# Designing a minibinder for an SRPBCC family protein

The target is an SRPBCC family protein from Mycobacteriales, possibly a single domain of it.

Target sequence: MRSIHTAPQVFRKVSEIDCPIERVWQRVTTQEGINDEMNPYLKMTMPRRFRGKSIADVTPGTRIGKSVLLLFGIVPFGFDDITIAEIEPGRMFREESVMTGMRIWVHHRTLEPDGDKTIVSDEITLAPQAPMGLIPGWGALLSAVLSAFFTHRHRRLRRGLTGASQ

The site lies mainly on strands, which present the target's nonpolar V68, V75, P76, F77 and F79 alongside the charged R63, K66 and D81. Loops add R48, G101 and Q129, among others.

The starting binder has 73 residues and three helices: MTRAERLLSRLIRAYIADLLAYAASDDLGESDPESDPESPDRLYRYLEEMGEVMRRDGISLEAFARIWVAAAR

Co-folded model of the target and the binder:
């Protein structure tokens, strides 16, 4: 039987953060900042050669490498092999990943200044891997769960940036 | 644990070991042997085997999660 692929799911999350864009950019491009967004549900490891570094300085097409996905920060269950396909320093990056359970994973994060504040937009394109991807509705369910997770990530990001000056 | 659950636990442990090796391969030096896992195919095969055991022996998702956590300790 020829492989049948369901159409990718796309969702977007947009938030305004009361923080200058330069500080937002610095936080969202580091392992610590990214992992804080996912706390307490998920943690990603970082390849040793990239530990302590920022994706802000890579060239388009740079492969960051393989991360282990840890449920609740301790239970390994999957991987995320990350490539930064596009990057506009201070404004945008687009990650394309080979990831457990996903045939397609594209994460496009953009920042736009709004006075002294920042508009953070996340657009996720995903398609689940076969055979789960062949189950009707699975992709939509997964998209809904991950959309809620990005709501959580935006709440964490806002807290980390607006609470850090106190 | 049942025999099926012990098999599932072994598959999960093997998967986690290969997962960690797969992730660590980016950190290996120039002298890496050709056996360096550059593809996640082996990881996908483990996941398929786990699913088959679960389906064949009626292991619930709840039981699977408990066995995973125990195997990962």
């Amino acid at each position: 039987m020829r492989s049948i692929h369901t159409a990718p799911q796309v969702f977007r999350k947009v938030s305004e953060i009361d923080c200058p864009i330069e500080r937002v950019w610095q936080r969202v491009t580091t392992q610590e900042g990214i992992n804080d967004e996912m706390n307490p549900y998920l943690k990603m490891t970082m390849p040793r050669r990239f530990r302590g570094k920022s994706i802000a300085d890579v060239t388009p097409g740079t492969r960051i490498g393989k991360s282990v996905l840890l449920l609740f920060g301790i239970v390994p269950f999957g991987f995320d092999d990350i490539t930064i396909a596009e990057i506009e320093p201070g404004r945008m990056f687009r990650e394309e990943s080979v990831m457990t359970g996903m045939r397609i994973w594209v994460h496009h994060r953009t920042l736009e200044p709004d006075g002294d504040k920042t508009i953070v937009s996340d657009e996720i394109t995903l398609a689940p891997q076969a055979p789960m991807g062949l189950i009707p509705g699975w992709g939509a369910l997964l998209s809904a769960v991950l959309s809620a997770f990005f709501t959580h990530r935006h709440r964490r990001l806002r807290r980390g940036l607006t609470g850090a000056s106190q | 644990m049942t025999r099926a659950e012990r098999l599932l636990s072994r598959l999960i442990r093997a998967y986690i070991a290969d997962l960690l090796a797969y992730a660590a391969s980016d950190d290996l030096g120039e002298s890496d042997p050709e056996s360096d896992p550059e593809s996640p195919d082996r990881l996908y095969r483990y996941l398929e085997e786990m699913g088959e055991v679960m389906r064949r022996d009626g292991i619930s998702l709840e039981a699977f999660a408990r066995i995973w956590v125990a195997a990962a300790r």

All structures and outcomes here come from computer prediction, and none is measured in an experiment. Each design edits the parent, meaning the best design so far, and is compared with it.

## Design 1

Problem: What does Y22→W/L43→N do to the starting binder?

Solution: It is predicted to weaken binding greatly. W22 keeps the tyrosine's contacts with target K66 and F79 and adds D81, but N43 gives up the leucine's hold on F79. Removing nonpolar cover from that ring may be costly, though the bulkier tryptophan could share the blame. Neither edit is kept.

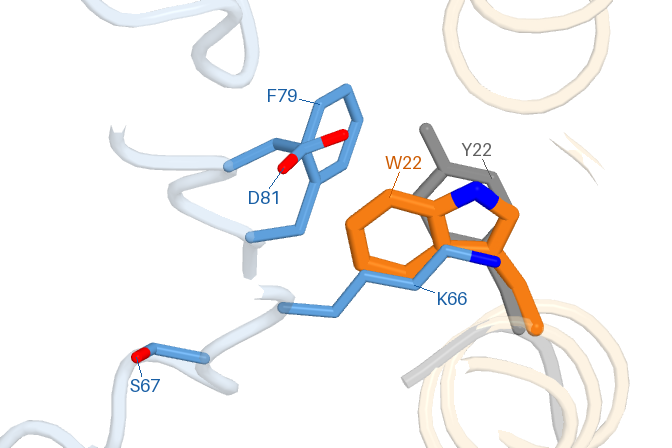
Y22→W near target K66, F79 and D81, with the old side chain gray, the new one orange and target residues blue. These views use one predicted model apiece and draw its polar contacts as dashes; only those that persist from model to model count as bonds in the text.

## Design 2

Problem: How does A23→V/M50→I fare?

Solution: The pair is computed to be favorable and becomes the parent. In helix 1, alanine only grazes target K66 and V68, whereas valine rests against both and S67. Position 50 has no lasting target contact either way, so better filling at 23 is the likelier explanation, though the edits are not separated.

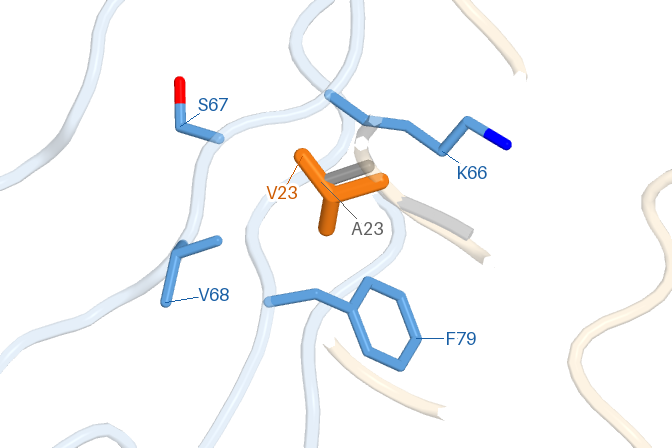
A23→V beside target K66, S67 and V68.

## Design 3

Problem: What follows from V23→A/Y44→D?

Solution: This is expected to hurt, and the parent stays. Alanine surrenders the valine's packing. In helix 2, Y44 lies against target F79 and Q129, while aspartate only brushes Q129, and binder P40 also leaves F79. Thinner packing from both helices probably contributes.

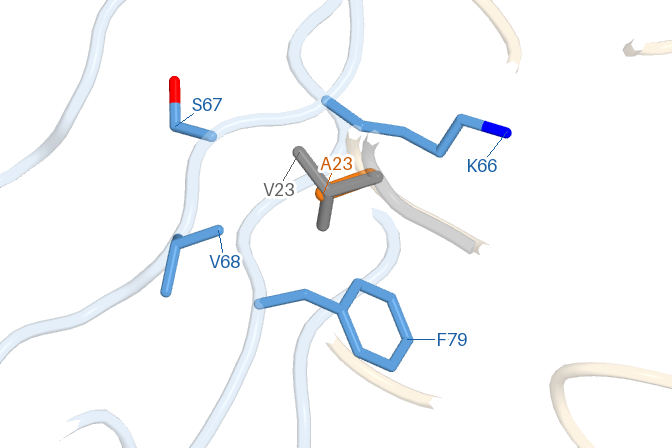
V23→A beside target K66, S67 and V68.

## Design 4

Problem: What should we expect of I16→Y/P40→T/L43→M?

Solution: It is predicted to be very damaging and is dropped. Y16 gains a hydrogen bond to the backbone of target P76, and T40 and M43 still meet F79. However, binder L20 loses target V68. With gains as well as losses, the contacts do not readily explain so large a decline.

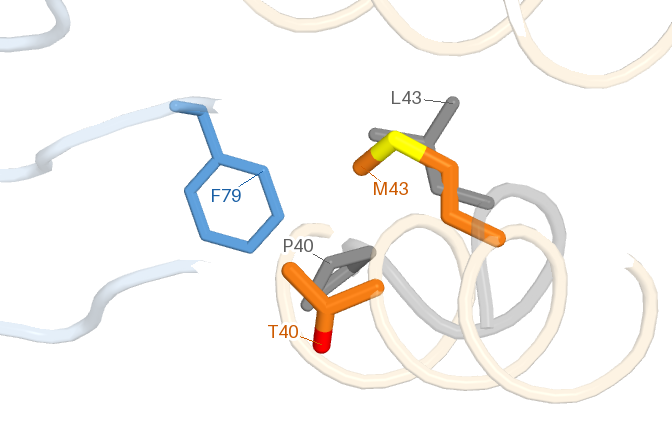
P40→T and L43→M by target F79.

## Design 5

Problem: Does E38→V/L43→I/W68→L change the prediction?

Solution: It is computed to be strongly unfavorable, so the parent stands. W68, in helix 3, hydrogen-bonds to the backbone of target P76 and leans on F77. Leucine has no side-chain donor and meets target V75 instead. I43 retains target F79 and position 38 loses only faint contacts, making the missing tryptophan the leading suspect.

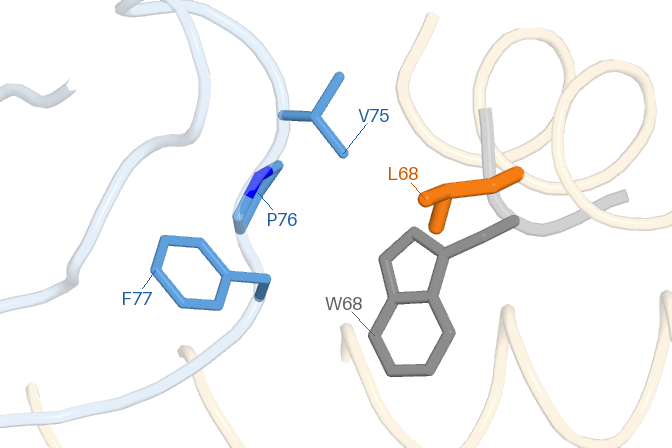
W68→L near target V75, P76 and F77.

## Design 6

Problem: Where does L20→G/V23→S/A72→R lead?

Solution: It is predicted to diminish binding sharply and is discarded. The binder cannot be placed reliably, so its new contacts are unknown. In the parent, L20 and V23 both cover target V68. Glycine and serine offer less nonpolar surface, and glycine may also loosen helix 1.

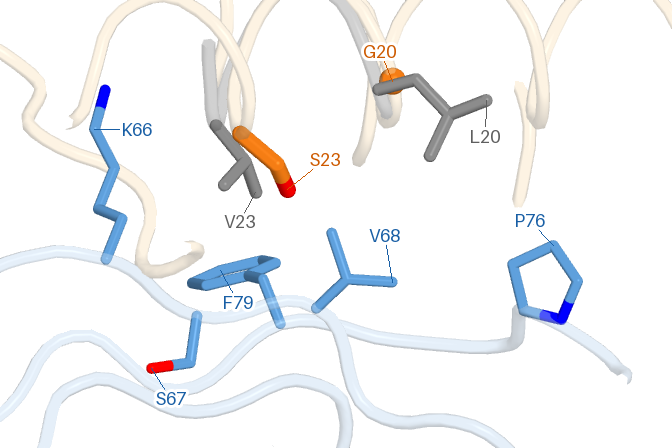
V23→S and L20→G laid onto the parent's pose, near target K66, V68 and P76.

## Design 7

Problem: What happens with Y15→F/V23→I/D26→T?

Solution: These edits are expected to hurt badly, and none is retained. F15 still touches target F77 but lacks the hydroxyl that bonds to its backbone. T26 forfeits salt bridges to target R49 and R63, and I23 loses target S67. Binder L19 and L20 shed contacts too, suggesting that helix 1 sits less snugly.

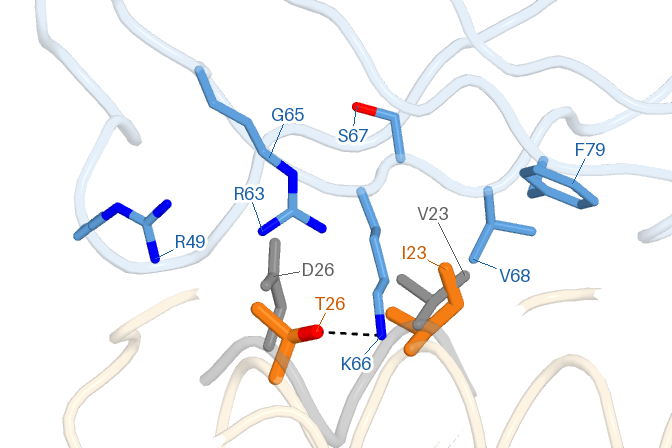
V23→I and D26→T with target R49, R63, K66 and V68.

## Design 8

Problem: How does L20→F/E38→F/A72→E compare with the parent?

Solution: It is predicted to weaken binding and is set aside. F20 keeps target V68 and reaches P76, while binder L19 loses P76 and F77. F38 hardly meets the target. E72 brings a charge against the target's nonpolar P76, a possible cost that cannot be separated from the others.

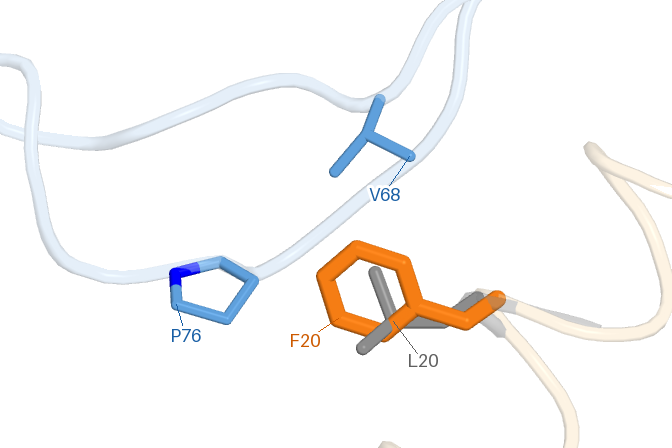
L20→F beside target V68 and P76.

## Design 9

Problem: What is the effect of D26→Q/D27→K/Y44→E?

Solution: The combination is computed to be highly unfavorable and is not kept. No trustworthy arrangement of the complex emerges. The parent's D26 pairs with target R49 and R63, and its D27 lies against R48, so removing both acids and adding lysine plausibly mismatches this positive patch. The aromatic ring at binder position 44 also disappears.

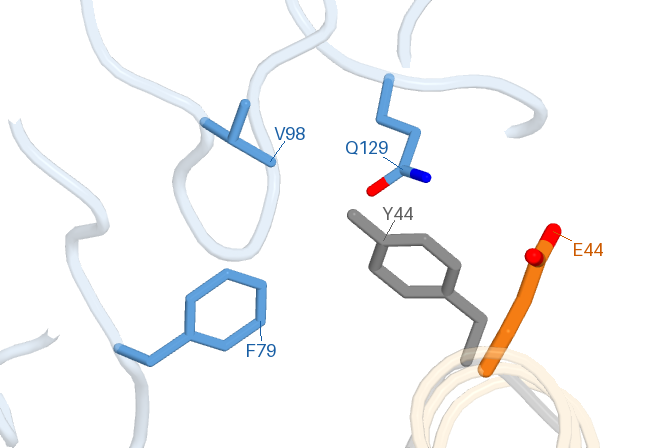
Y44→E superimposed on the parent's pose, near target F79, V98 and Q129.

## Design 10

Problem: What do you predict for L20→Y/S25→G/E38→I?

Solution: It is predicted to be tolerated, with too little change to replace the parent. Y20 keeps target V68 and adds P76, G25 loses a hydrogen bond to target K66, and I38 makes no stable contact. Binder L19 again loses target P76 and F77, so that loss need not bring a decline.

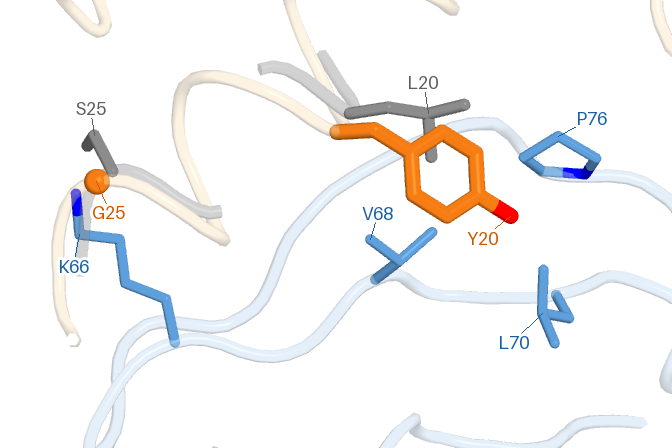
L20→Y and S25→G with target K66, V68 and P76.

## Design 11

Problem: What comes of P37→R/P40→V/D57→N, all in helix 2?

Solution: This design is predicted to boost binding and becomes the parent. V40 meets target F79 as proline does, and positions 37 and 57 make no lasting target contact. Elsewhere, binder S31 gains a hydrogen bond to target K66, and binder Y44 trades F79 for a bond to the target's G101 backbone. Replacing two prolines may let the helix settle differently, even though binder D36 approaches the like-charged target D81.

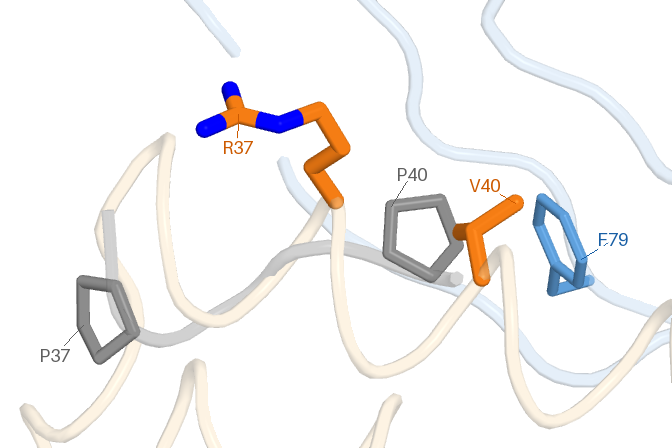
P40→V and P37→R, shown with target F79.

## Design 12

Problem: How does this parent respond to Y22→F/D26→E/A72→V?

Solution: The result is computed to be neutral, and the parent stays. F22 preserves contacts with target K66 and F79, suggesting that the hydroxyl is dispensable. E26 keeps the negative charge, pairing with target R49 as well as R63. V72 sits on target P76 as alanine does.

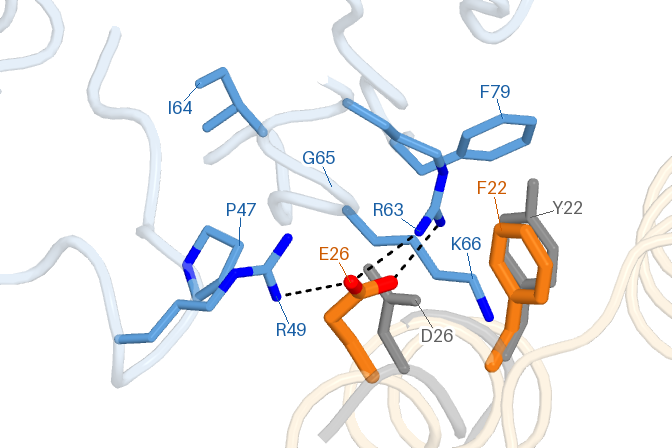
D26→E and Y22→F with target R49, R63, K66 and F79.

## Design 13

Problem: What about Y22→F/V23→A/I50→M?

Solution: Binding is predicted to remain about the same, and the edits are not adopted. F22 holds its contacts, while A23 only skims target K66 and V68. Undoing design 2 thus costs little in this setting. A new salt bridge from binder D27 to target R51 may compensate.

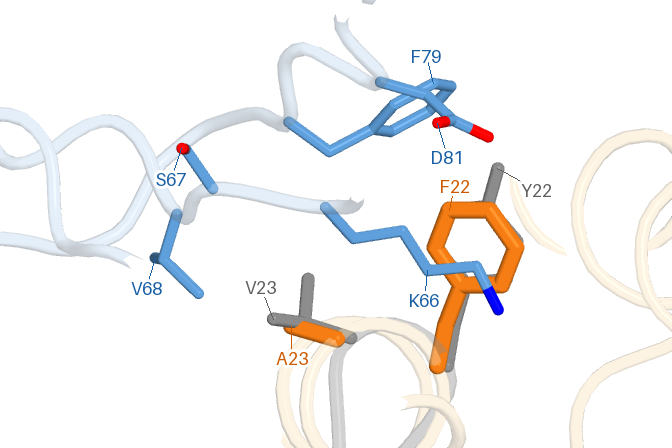
Y22→F and V23→A near target K66, V68 and F79.

## Design 14

Problem: What does D27→R/D36→G bring?

Solution: It is predicted to be severely damaging and is dropped. R27 abandons the aspartate's contacts with target R48, bonding through its backbone to R63. G36 loses a salt bridge to target K66, and binder S31 releases that lysine too. Two fewer acids and an added arginine probably suit this basic surface poorly.

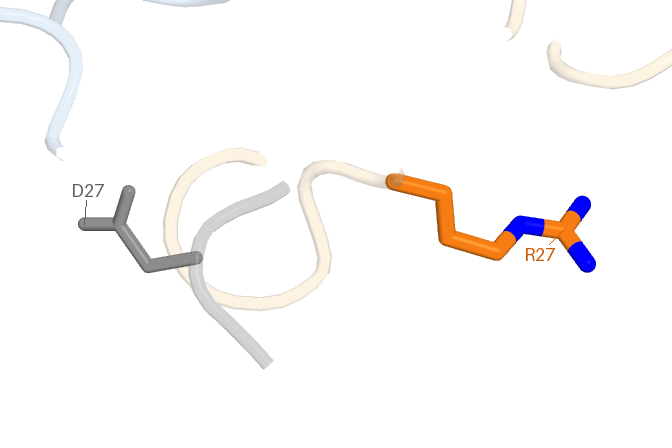
D27→R with the old binder laid onto the new pose and no target residue near enough to draw.

## Design 15

Problem: How does I16→L/L20→F/D27→T turn out?

Solution: It is expected to hurt, so the parent remains. L16 still meets target P76, and F20 spreads onto it as binder L19 loses P76 and F77. T27 touches target R48 without the former bond to its backbone, and binder Y44 loses its bond to target G101. No single cause stands out.

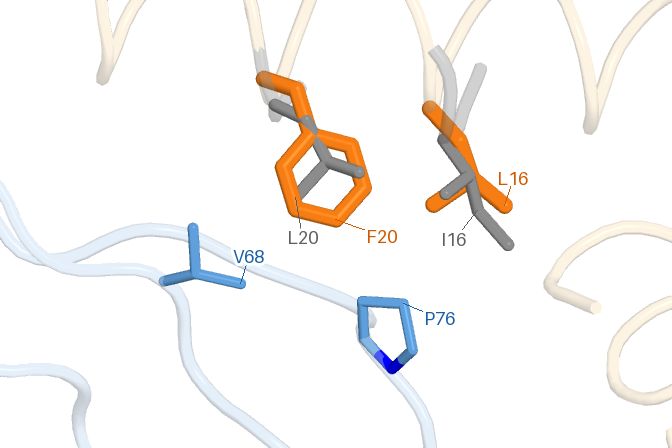
L20→F and I16→L beside target V68 and P76.

## Design 16

Problem: What would L19→H/V40→I do?

Solution: The pair is predicted to weaken binding greatly and is rejected. L19 spans target P76 through F79. Histidine gains a hydrogen bond to the target's G78 backbone but loses F79, which I40 now scarcely reaches. A new polar bond apparently cannot repay the lost packing around that ring.

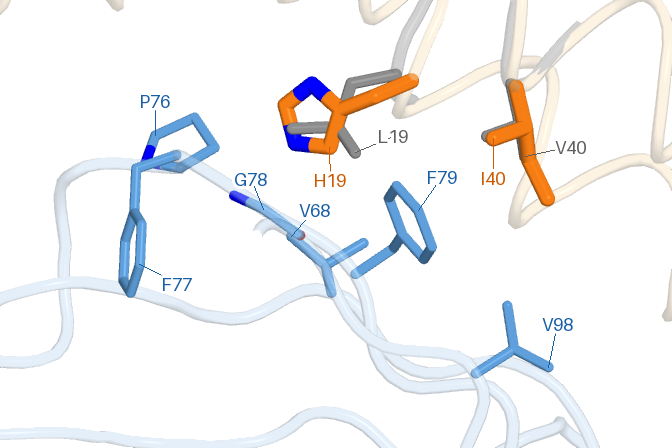
L19→H and V40→I with target P76, F77, G78 and F79.

## Design 17

Problem: Does Y44→T/R73→Q change the prediction?

Solution: It is predicted to be tolerated, without displacing the parent. T44 loses the bond to target G101 and only brushes Q129, while the binder's terminal residue has no stable contact either way. The tyrosine's contacts therefore seem dispensable in this parent.

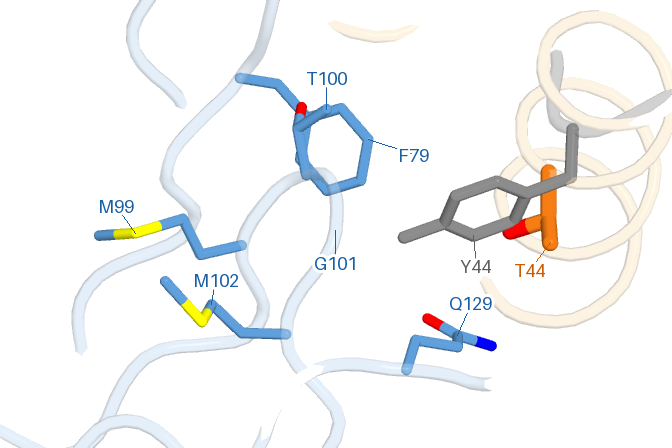
Y44→T near target F79, G101 and Q129.

## Design 18

Problem: What results from V23→D/D36→E?

Solution: This is computed to be strongly unfavorable and is not kept. E36 retains the salt bridge to target K66 and adds R63. D23 bonds to target T45 but puts a charge against nonpolar V68, while binder L20 loses V68 and binder D26 loses its bond to the K66 backbone. Partly burying that aspartate is the likelier cost.

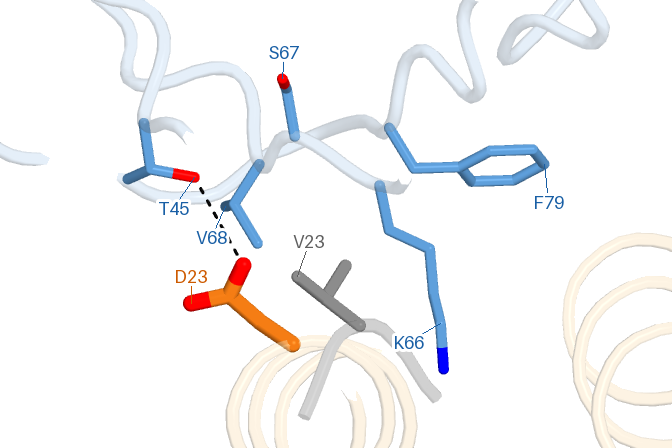
V23→D among target T45, K66, S67 and V68.

## What this target wants

The best overall is design 11, which carries A23→V/P37→R/P40→V/M50→I/D57→N relative to the start. It is predicted to bind far better than the starting binder, with a confidently modelled interface.

Final sequence: MTRAERLLSRLIRAYIADLLAYVASDDLGESDPESDRESVDRLYRYLEEIGEVMRRNGISLEAFARIWVAAAR

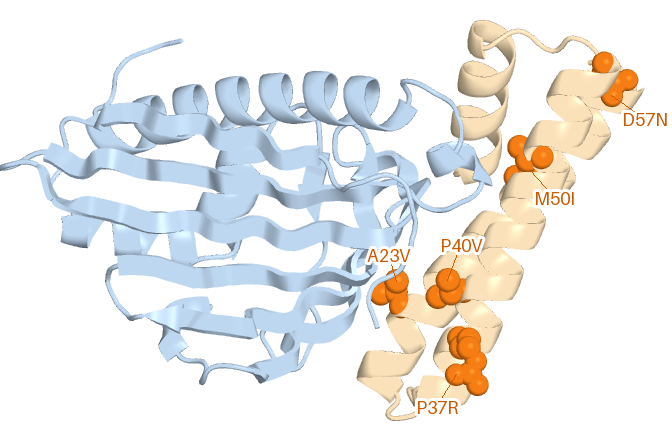
The whole final complex, with the target pale blue, the binder pale orange and side chains that differ from the start as orange spheres.

Because the edits come in groups, preferences at single positions are inferences. The predictions favor nonpolar cover over the target's strands: binder L19 across P76 to F79, L20 and a small nonpolar residue at 23 by V68, and V40 and L43 on F79. They also favor binder Y15 and W68, aromatic side chains that both pack and hydrogen-bond to the target's backbone at F77 and P76.

Facing target R48, R63 and K66, the predictions favor acids at binder positions 26, 27 and 36. They also favor the helix 2 variant without prolines at 37 and 40. There is room for phenylalanine at 22, glutamate at 26, threonine at 44 and valine at 72.

They disfavor designs with polar replacements at binder positions 19, 23 or 43, a positive charge at 27, or glycine or phenylalanine at 20, although tyrosine there is tolerated. An added hydrogen bond is not expected to rescue a design that gives up the central nonpolar packing.